User: The target is 2-oxoglutarate dehydrogenase E1 from Cytobacillus luteolus.

Target sequence: MNKIKTLSMIQPWASLFMLGAINHETRSWKTKYRGPIAIHSSQKLDKHACRLTHVESLLQKYGYTQDTLPLGAVIGVCELENCLRIIENNNSSAVLEDGEMISGIEYLLGDYKIGGFVWKVKGKRLLKTPLPAKGQLGLWNCNIENYPK

Starting minibinder: RNFFYNFFSEEELRNEIKEGIEEADDDDPLKKEILIILLAILESDDERAEEAIRALMEYIERIDFKDDDAQNYLNALAEVVLHFIRERREERQ

The predicted pose of the binder on its target:
């Protein structure tokens, strides 16, 4: 029996993150864990977010509508490289503790509160077939028989 | 704006915390104590509830939990409590 550390996200953010339409996930908390993580889409859909012009355009670019987004499933995997503290926000950009500046659509669609954390990942890969699973809080262990492909 | 806060209804959140308190091992009294405080904050009608939850989150961050999963879980749970406290304040205005 295999386990993978899993982070649950509400749609459309889970799919937009895995597609690379937005690059970063922000949380008010960090983890010491580094390595493989799965991205899980919860059963919840943020309909307000889906109606935002920028979000709707991004979804359409990748062939999605709010009605076609996967829910209640692990949708992809990636590698967690770092959790970086957000140290500045000037209402149009944010600065991370390593000096990186976040601006433009990435800033607009995220929640870059000072004292929060940007989760930096690499190697985003969508599963061919989403794996149904119930979401949990935090970075939780999802049971799998094999690593998702 | 971070939208993951809508995992739970407030009732689901309350039940999650209560179950955690009941299931807490006597060998993990700090986790149980934090869950009790979280529930008290969630159930209070105190105007300073947001300050209380933020102070608790800073306290959780300083604790050297042997189990990183416990710290992550408590931080995520506190974040959801903060969300509902803010929602109540917006509804009163």
């Amino acid at each position: 029996m295999n386990k993978i550390k899993t982070l649950s996200m509400i749609q459309p953010w889970a799919s937009l993150f895995m597609l690379g339409a937005i690059n970063h996930e922000t949380r008010s908390w960090k983890t010491k864990y580094r390595g493989p993580i799965a991205i899980h889409s919860s059963q919840k859909l943020d309909k307000h977010a889906c109606r935002l012009t920028h979000v709707e355009s991004l979804l359409q670019k990748y062939g999605y509508t709010q009605d076609t987004l996967p829910l209640g499933a692990v949708i992809g995997v990636c590698e967690l490289e770092n959790c970086l503290r957000i140290i500045e926000n000037n209402n149009s950009s944010a600065v991370l503790e390593d000096g990186e500046m976040i601006s433009g659509i990435e800033y607009l669609l995220g929640d870059y509160k000072i004292g929060g954390f940007v989760w930096k990942v690499k190697g985003k890969r969508l599963l061919k077939t989403p794996l149904p699973a119930k979401g949990q809080l935090g970075l939780w262990n999802c049971n799998i028989e094999n690593y998702p492909k | 704006r971070n939208f993951f806060y809508n995992f739970f209804s407030e009732e689901e959140l309350r039940n999650e915390i209560k179950e955690g308190i009941e299931e807490a091992d006597d060998d993990d009294p700090l986790k149980k104590e934090i869950l009790i405080i979280l529930l008290a904050i969630l159930e209070s009608d105190d105007e300073r509830a947001e300050e209380a939850i933020r102070a608790l989150m800073e306290y959780i961050e300083r604790i050297d939990f042997k189990d990183d999963d416990a710290q992550n879980y408590l931080n995520a749970l506190a974040e959801v409590v903060l969300h509902f406290i803010r929602e109540r304040r917006e509804e009163r205005q």

Model: All structures and binding outcomes here are computed rather than measured.

User: Does D69I+Q71E improve the binder's predicted affinity? Its loop residue Asp69 forms a salt bridge with target Lys5, while Gln71, in helix 4, has no steady partner.

Model: No, predicted affinity is steady, so the starting design remains the incumbent. Ile69 only grazes target Asn141, but Glu71 pairs with target Lys32, and binder Asp68 takes over the bridge to target Lys5. The new charge pairs may offset the loss.

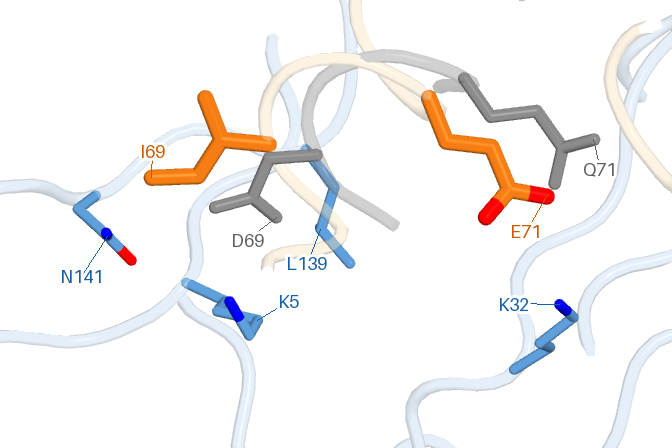
D69I+Q71E near target Lys5, Lys32 and Asn141, with old side chains gray, new ones orange and target residues blue. These views use one predicted model apiece and draw its polar contacts as dashes; a bond that most other predictions lack is treated as absent in the text.

User: How does Y5K+N6P compare with the incumbent? In the binder's opening loop, Tyr5 brushes target Ile10 and Lys113, and Asn6 makes a backbone hydrogen bond to target Lys44.

Model: It is predicted to outperform the incumbent and replaces it. Binder Lys5 rests against target Ile10 and forms a salt bridge with Asp46, while Pro6 keeps the backbone bond. The charge pair, a stiffer loop or both could account for the gain.

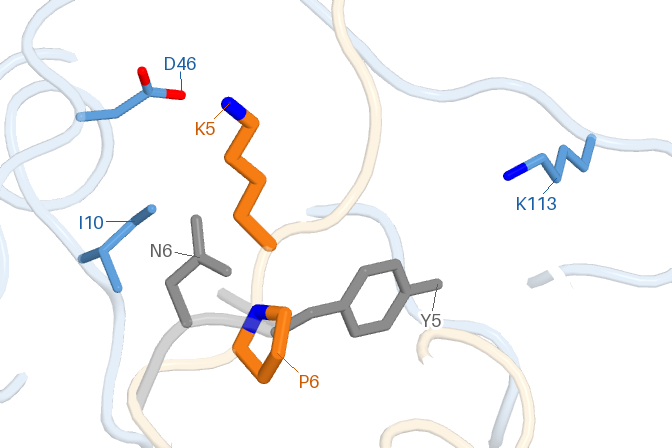
Y5K+N6P beside target Ile10, Asp46 and Lys113.

User: Is binding better after F7L, or not? Phe7, in the same loop, lies against target Ser8, Ser42, Lys44 and Gly135 through Leu137.

Model: Predicted binding is worse, so Phe7 stays. Leu7 hardly reaches target Lys44, and the bridge to target Asp46 disappears. Leucine seems too small to cover the surface that the ring spans.

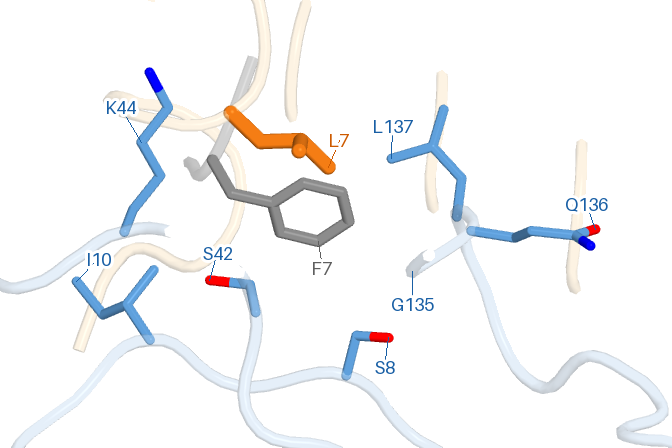
F7L among target Ser8, Ser42, Lys44 and Leu137.

User: Should F4L+Y73S go into affinity maturation? The binder's loop residue Phe4 skims target Asp111, and Tyr73 in helix 4 leans on target Leu137.

Model: No, it seems to undermine predicted binding severely. The variant has no reliable placement on the target, so its contacts cannot be read. Removing two rings may cost packing at the interface or within the binder, but neither substitution is isolated.

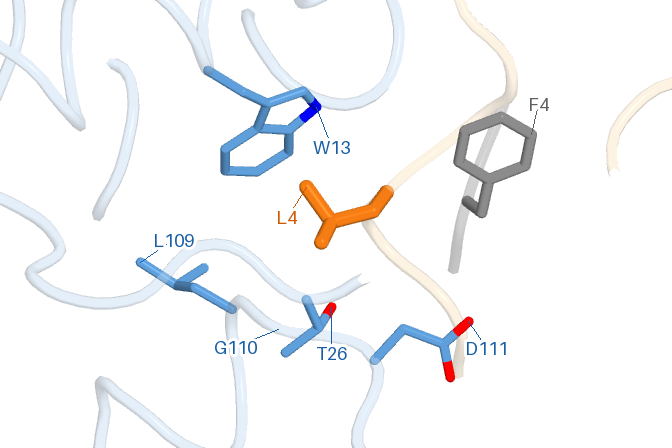
F4L near target Trp13, Leu109 and Asp111.

User: Does L77Y+E79N make the binder less effective? In helix 4, Leu77 touches target Leu137, while Glu79 lies along target Arg27, Ser28 and Trp29, hydrogen-bonding to the last two.

Model: Yes, it is predicted to bind far less effectively, with no dependable pose, and is dropped. Asparagine may be too short to preserve those bonds, and tyrosine may crowd the space that leucine fills.

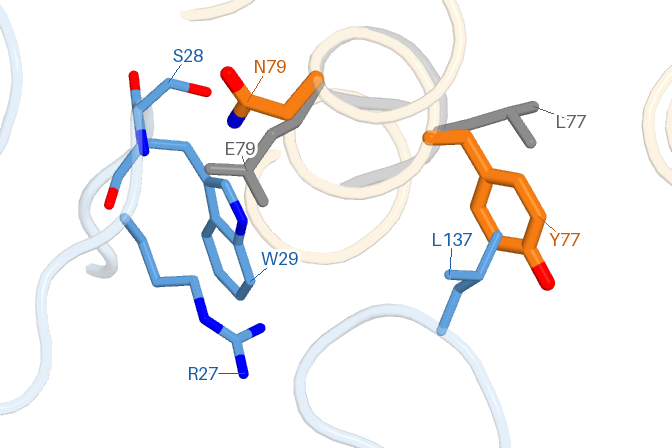
L77Y+E79N laid onto the earlier pose, with target Arg27, Ser28, Trp29 and Leu137.

User: Does M57Q+N72D improve affinity? Met57 in helix 3 contacts target Ser28. Asn72 in helix 4 sits against target Trp29 and Leu139 and hydrogen-bonds to Thr31.

Model: Yes, predicted affinity improves, and both are carried forward. Gln57 hydrogen-bonds to target Ser28, while Asp72 nestles against target Trp29 and Thr31, keeping the Thr31 bond. An amide suits a serine hydroxyl, and an acid may suit this lysine-rich stretch, although binder Glu61 loses a bridge to target Lys30.

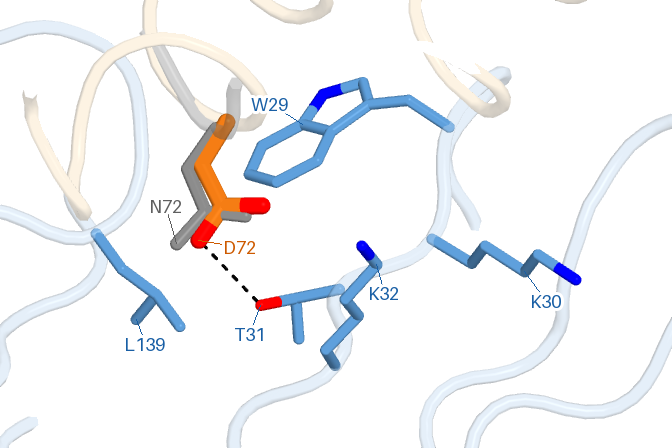
N72D beside target Trp29, Thr31 and Leu139.

User: How does D69Q+Y73R compare with the incumbent? Binder Asp69 pairs with target Lys5 and hydrogen-bonds to Asn141, and Tyr73 still meets target Leu137.

Model: It matches the incumbent closely in predicted affinity and is not kept. Gln69 bonds to the backbone of target Asn141, and Arg73 only brushes target Leu137 and Gly138. Binder Asp68 again picks up target Lys5, perhaps compensating. The ring at position 73 appears dispensable here.

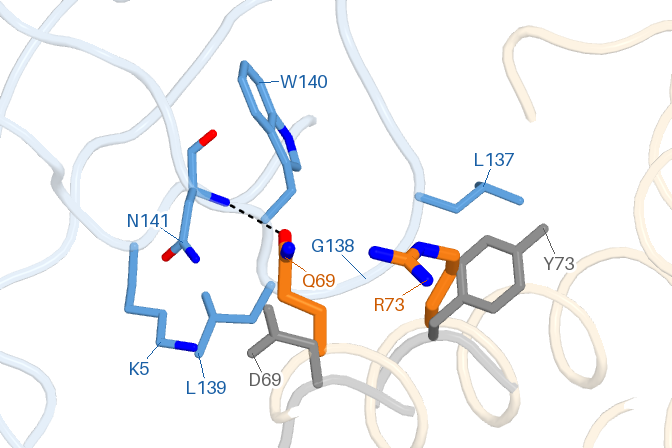
D69Q+Y73R near target Lys5, Leu137, Gly138 and Asn141.

User: Is binding better after E61W, or not? Glu61, in helix 3, rests on target Lys30.

Model: Better, yes, in the prediction, making this the incumbent. Trp61 stretches across target Lys30, Thr31 and Lys32 and adds a backbone hydrogen bond to Lys32. A broad ring probably suits the lysines' hydrocarbon stems, outweighing the packing that binder Lys5 loses with target Ile10 and Asp46.

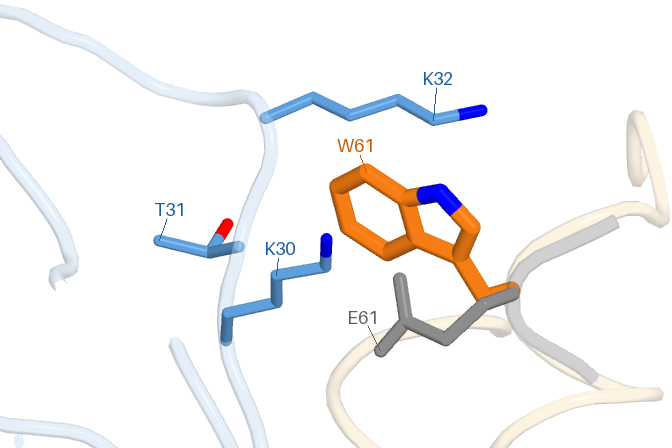
E61W alongside target Lys30, Thr31 and Lys32.

User: Should Q57M+Q71F go into affinity maturation? Binder Gln57 hydrogen-bonds to target Ser28, and Gln71 just reaches target Lys32.

Model: No, predicted binding suffers greatly, and no trustworthy pose emerges. Methionine cannot replace the amide's hydrogen bond, but earlier designs dock with Met57, so that seems an incomplete explanation. The hydrophobic Phe71 may contribute.

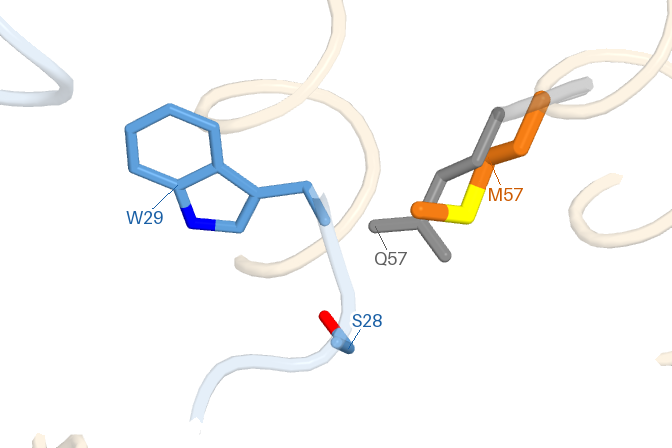
Q57M next to target Ser28 and Trp29.

User: Does F3Y+W61Y make the binder less effective? Phe3 in the opening loop touches target Leu52, and Trp61 covers target Lys30 through Lys32.

Model: No, it is predicted to bind more effectively and becomes the incumbent. Tyr3 fits against target Trp13, Leu52 and Leu109, with a backbone hydrogen bond to Trp13. Tyr61 preserves the tryptophan's contacts, and binder Asp64 gains a bridge to target Lys32. Fuller packing at position 3 is a plausible cause, though either substitution could contribute.

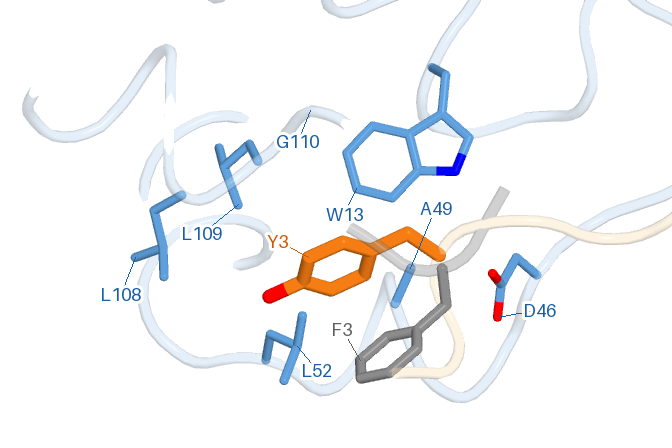
F3Y among target Trp13, Leu52 and Leu109.

User: Does N2Q+Y61Q improve affinity? The binder's loop residue Asn2 grazes target Asp46, while Tyr61 spans target Lys30 through Lys32.

Model: No, predicted affinity drops sharply, and the incumbent stands. Gln2 behaves much like Asn2, but Gln61 reaches only target Lys30 and loses the backbone bond to Lys32. That suggests the missing ring is the main cost, without proving it.

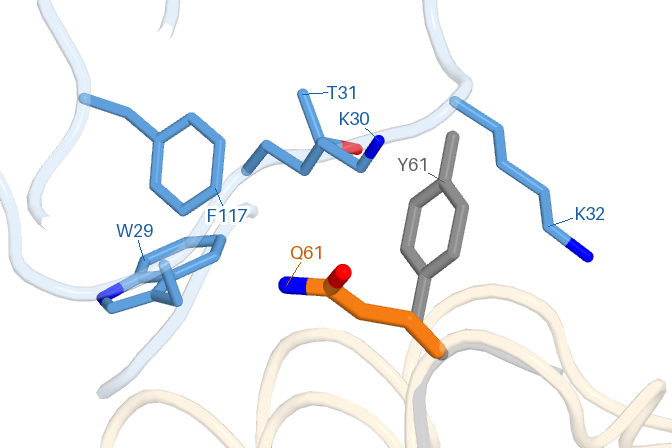
Y61Q beside target Lys30, Thr31 and Lys32.

User: How does A76G compare with the incumbent? Ala76, in helix 4, is tucked against target Trp29 and Leu137.

Model: The two match closely in predicted affinity, so Ala76 stays. Gly76 makes only glancing contact with target Trp29 and Gly138. Binder Phe7 loses target Leu137 while Phe4 gains target Arg27, so small adjustments may make up for the missing methyl group.

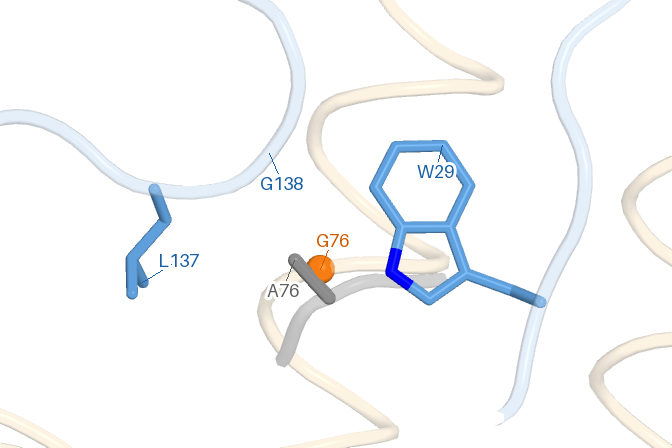
A76G near target Trp29, Leu137 and Gly138.

User: Is binding better after S9P+A76I, or not? Ser9 in the opening loop skims target Lys44, and Ala76 meets target Trp29 and Leu137.

Model: Predicted binding is far worse, with no convincing pose, and the pair is discarded. Since glycine is tolerated at 76, a branched isoleucine may simply be too bulky there. Pro9 could also distort the loop.

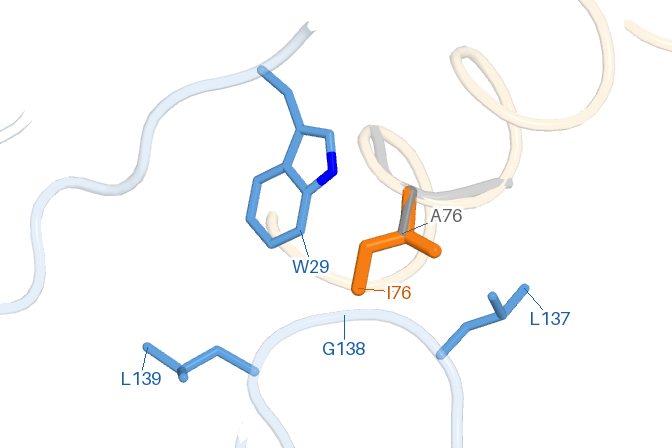
A76I laid onto the earlier pose, with target Trp29 and Leu137.

User: Should K5G+E79P go into affinity maturation? Binder Lys5 touches target Ile10, and Glu79 lies along target Arg27 while hydrogen-bonding to Ser28 and Trp29.

Model: No, it seems to undermine predicted binding badly, leaving the pose uncertain. Proline cannot make glutamate's side-chain bonds and may kink helix 4, while glycine may loosen the opening loop.

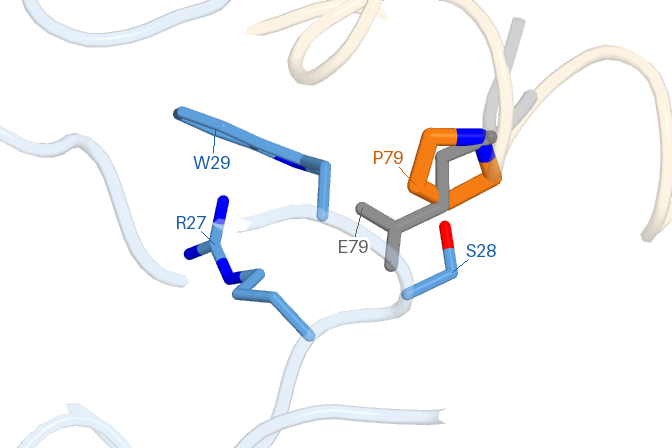
E79P laid onto the earlier pose, with target Arg27, Ser28 and Trp29.

User: Does Y61I+D72V make the binder less effective? Tyr61 covers target Lys30 through Lys32. Asp72 contacts target Trp29, Gly138 and Leu139 and hydrogen-bonds to Thr31.

Model: Yes, far less effective in the prediction, so neither is kept. Ile61 finds no lasting contact. Val72 sits against target Trp29, Thr31 and Gly138 without the hydrogen bond, and binder Gln57 loses its bond to target Ser28. Hydrophobicity alone apparently cannot replace a flat ring and a polar partner.

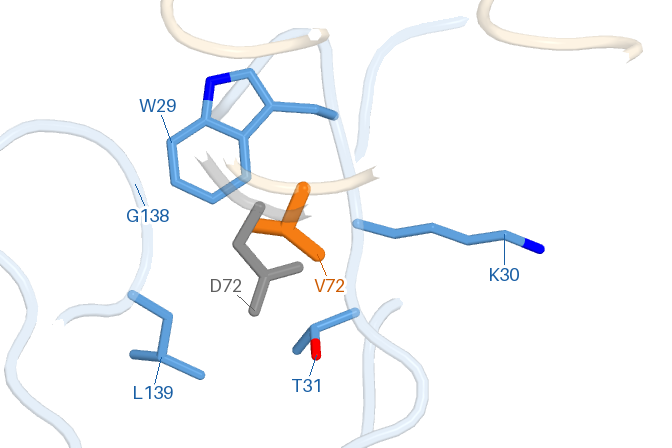
D72V among target Trp29, Thr31, Gly138 and Leu139.

User: Does Y3R+A76G improve affinity? Binder Tyr3 contacts target Trp13, Leu52 and Leu109, and Ala76 contacts target Trp29 and Leu137.

Model: No, predicted affinity is steady, and the incumbent remains. Arg3 stays against target Trp13, bonds to the backbone of His24 and pairs with Glu25, while Gly76 makes only faint contacts. Because A76G alone changes little, arginine seems to trade hydrophobic packing for polar contacts of similar worth.

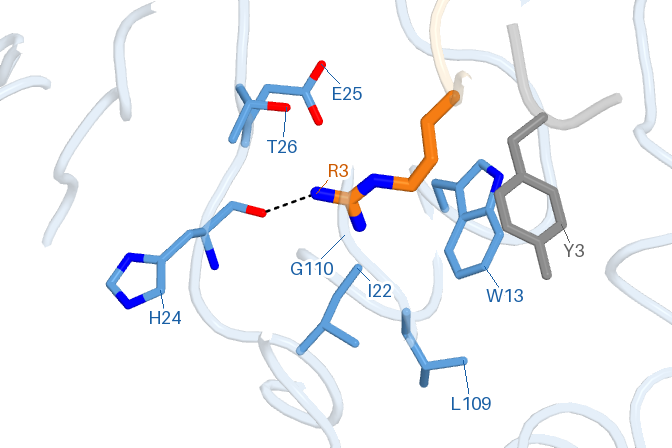
Y3R near target Trp13, His24 and Glu25, with the old binder laid onto the new pose.

User: How does Y3F+L82R compare with the incumbent? Binder Tyr3 has that same packing and its backbone bond to target Trp13, while Leu82 in helix 4 grazes target Ser28.

Model: It falls short in predicted affinity and is set aside. Phe3 retains only packing against target Trp13, and Arg82 sits near the positively charged target Lys113. Reduced contact and charge repulsion may both play a part.

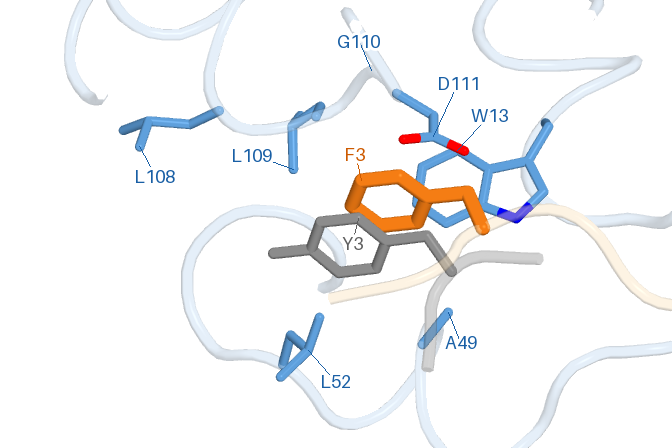
Y3F among target Trp13, Leu52 and Leu109.

User: Is binding better after E12P+N75D, or not? Binder Glu12, in helix 1, brushes target Lys44, and Asn75, in helix 4, rests against target Trp29.

Model: Predicted binding is far worse, with no reliable pose, so the incumbent stays. Proline may disrupt helix 1, and a charged aspartate may sit poorly against the ring of target Trp29. Neither substitution is tried alone, so the cause remains open.

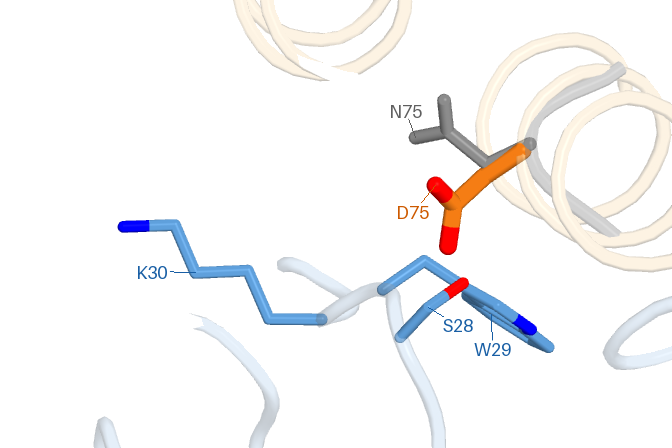
N75D laid onto the earlier pose, with target Ser28, Trp29 and Lys30.

User: Which design is best overall, and what does this target want from a binder?

Model: The best carries F3Y+Y5K+N6P+M57Q+E61Y+N72D. It is predicted to bind far better than the starting design, with a confidently modelled interface.

Final sequence: RNYFKPFFSEEELRNEIKEGIEEADDDDPLKKEILIILLAILESDDERAEEAIRALQEYIYRIDFKDDDAQDYLNALAEVVLHFIRERREERQ

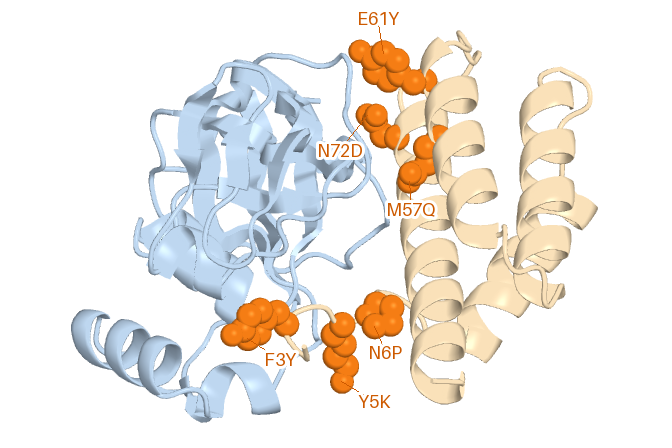
The final complex, with the target pale blue, the binder pale orange and side chains that differ from the start as orange spheres.

The predictions favor aromatic rings at two binder positions: phenylalanine at 7, against target Gly135 through Leu137, and tyrosine or tryptophan at 61, across target Lys30 through Lys32. Single substitutions support the value of a ring at both.

Evidence elsewhere comes mostly from paired substitutions. In the opening loop, it favors Lys5 with Pro6, and tyrosine at 3 beside target Trp13, with arginine a comparable alternative. Along target Ser28 through Thr31, it favors hydrogen-bonding side chains: the binder's Gln57, Asp72 and Glu79. Binder Phe8, Tyr73, Ala76 and Leu77 surround target Leu137, with a small residue preferred at 76 and some latitude at 73.

The predictions argue against replacing the rings at 7 and 61 with aliphatic or smaller polar side chains. Less certainly, they discourage bulk at 76 or 77, proline within the binder's helices, loss of the hydrogen bonds at 57, 72 and 79, and more positive charge near target Lys113.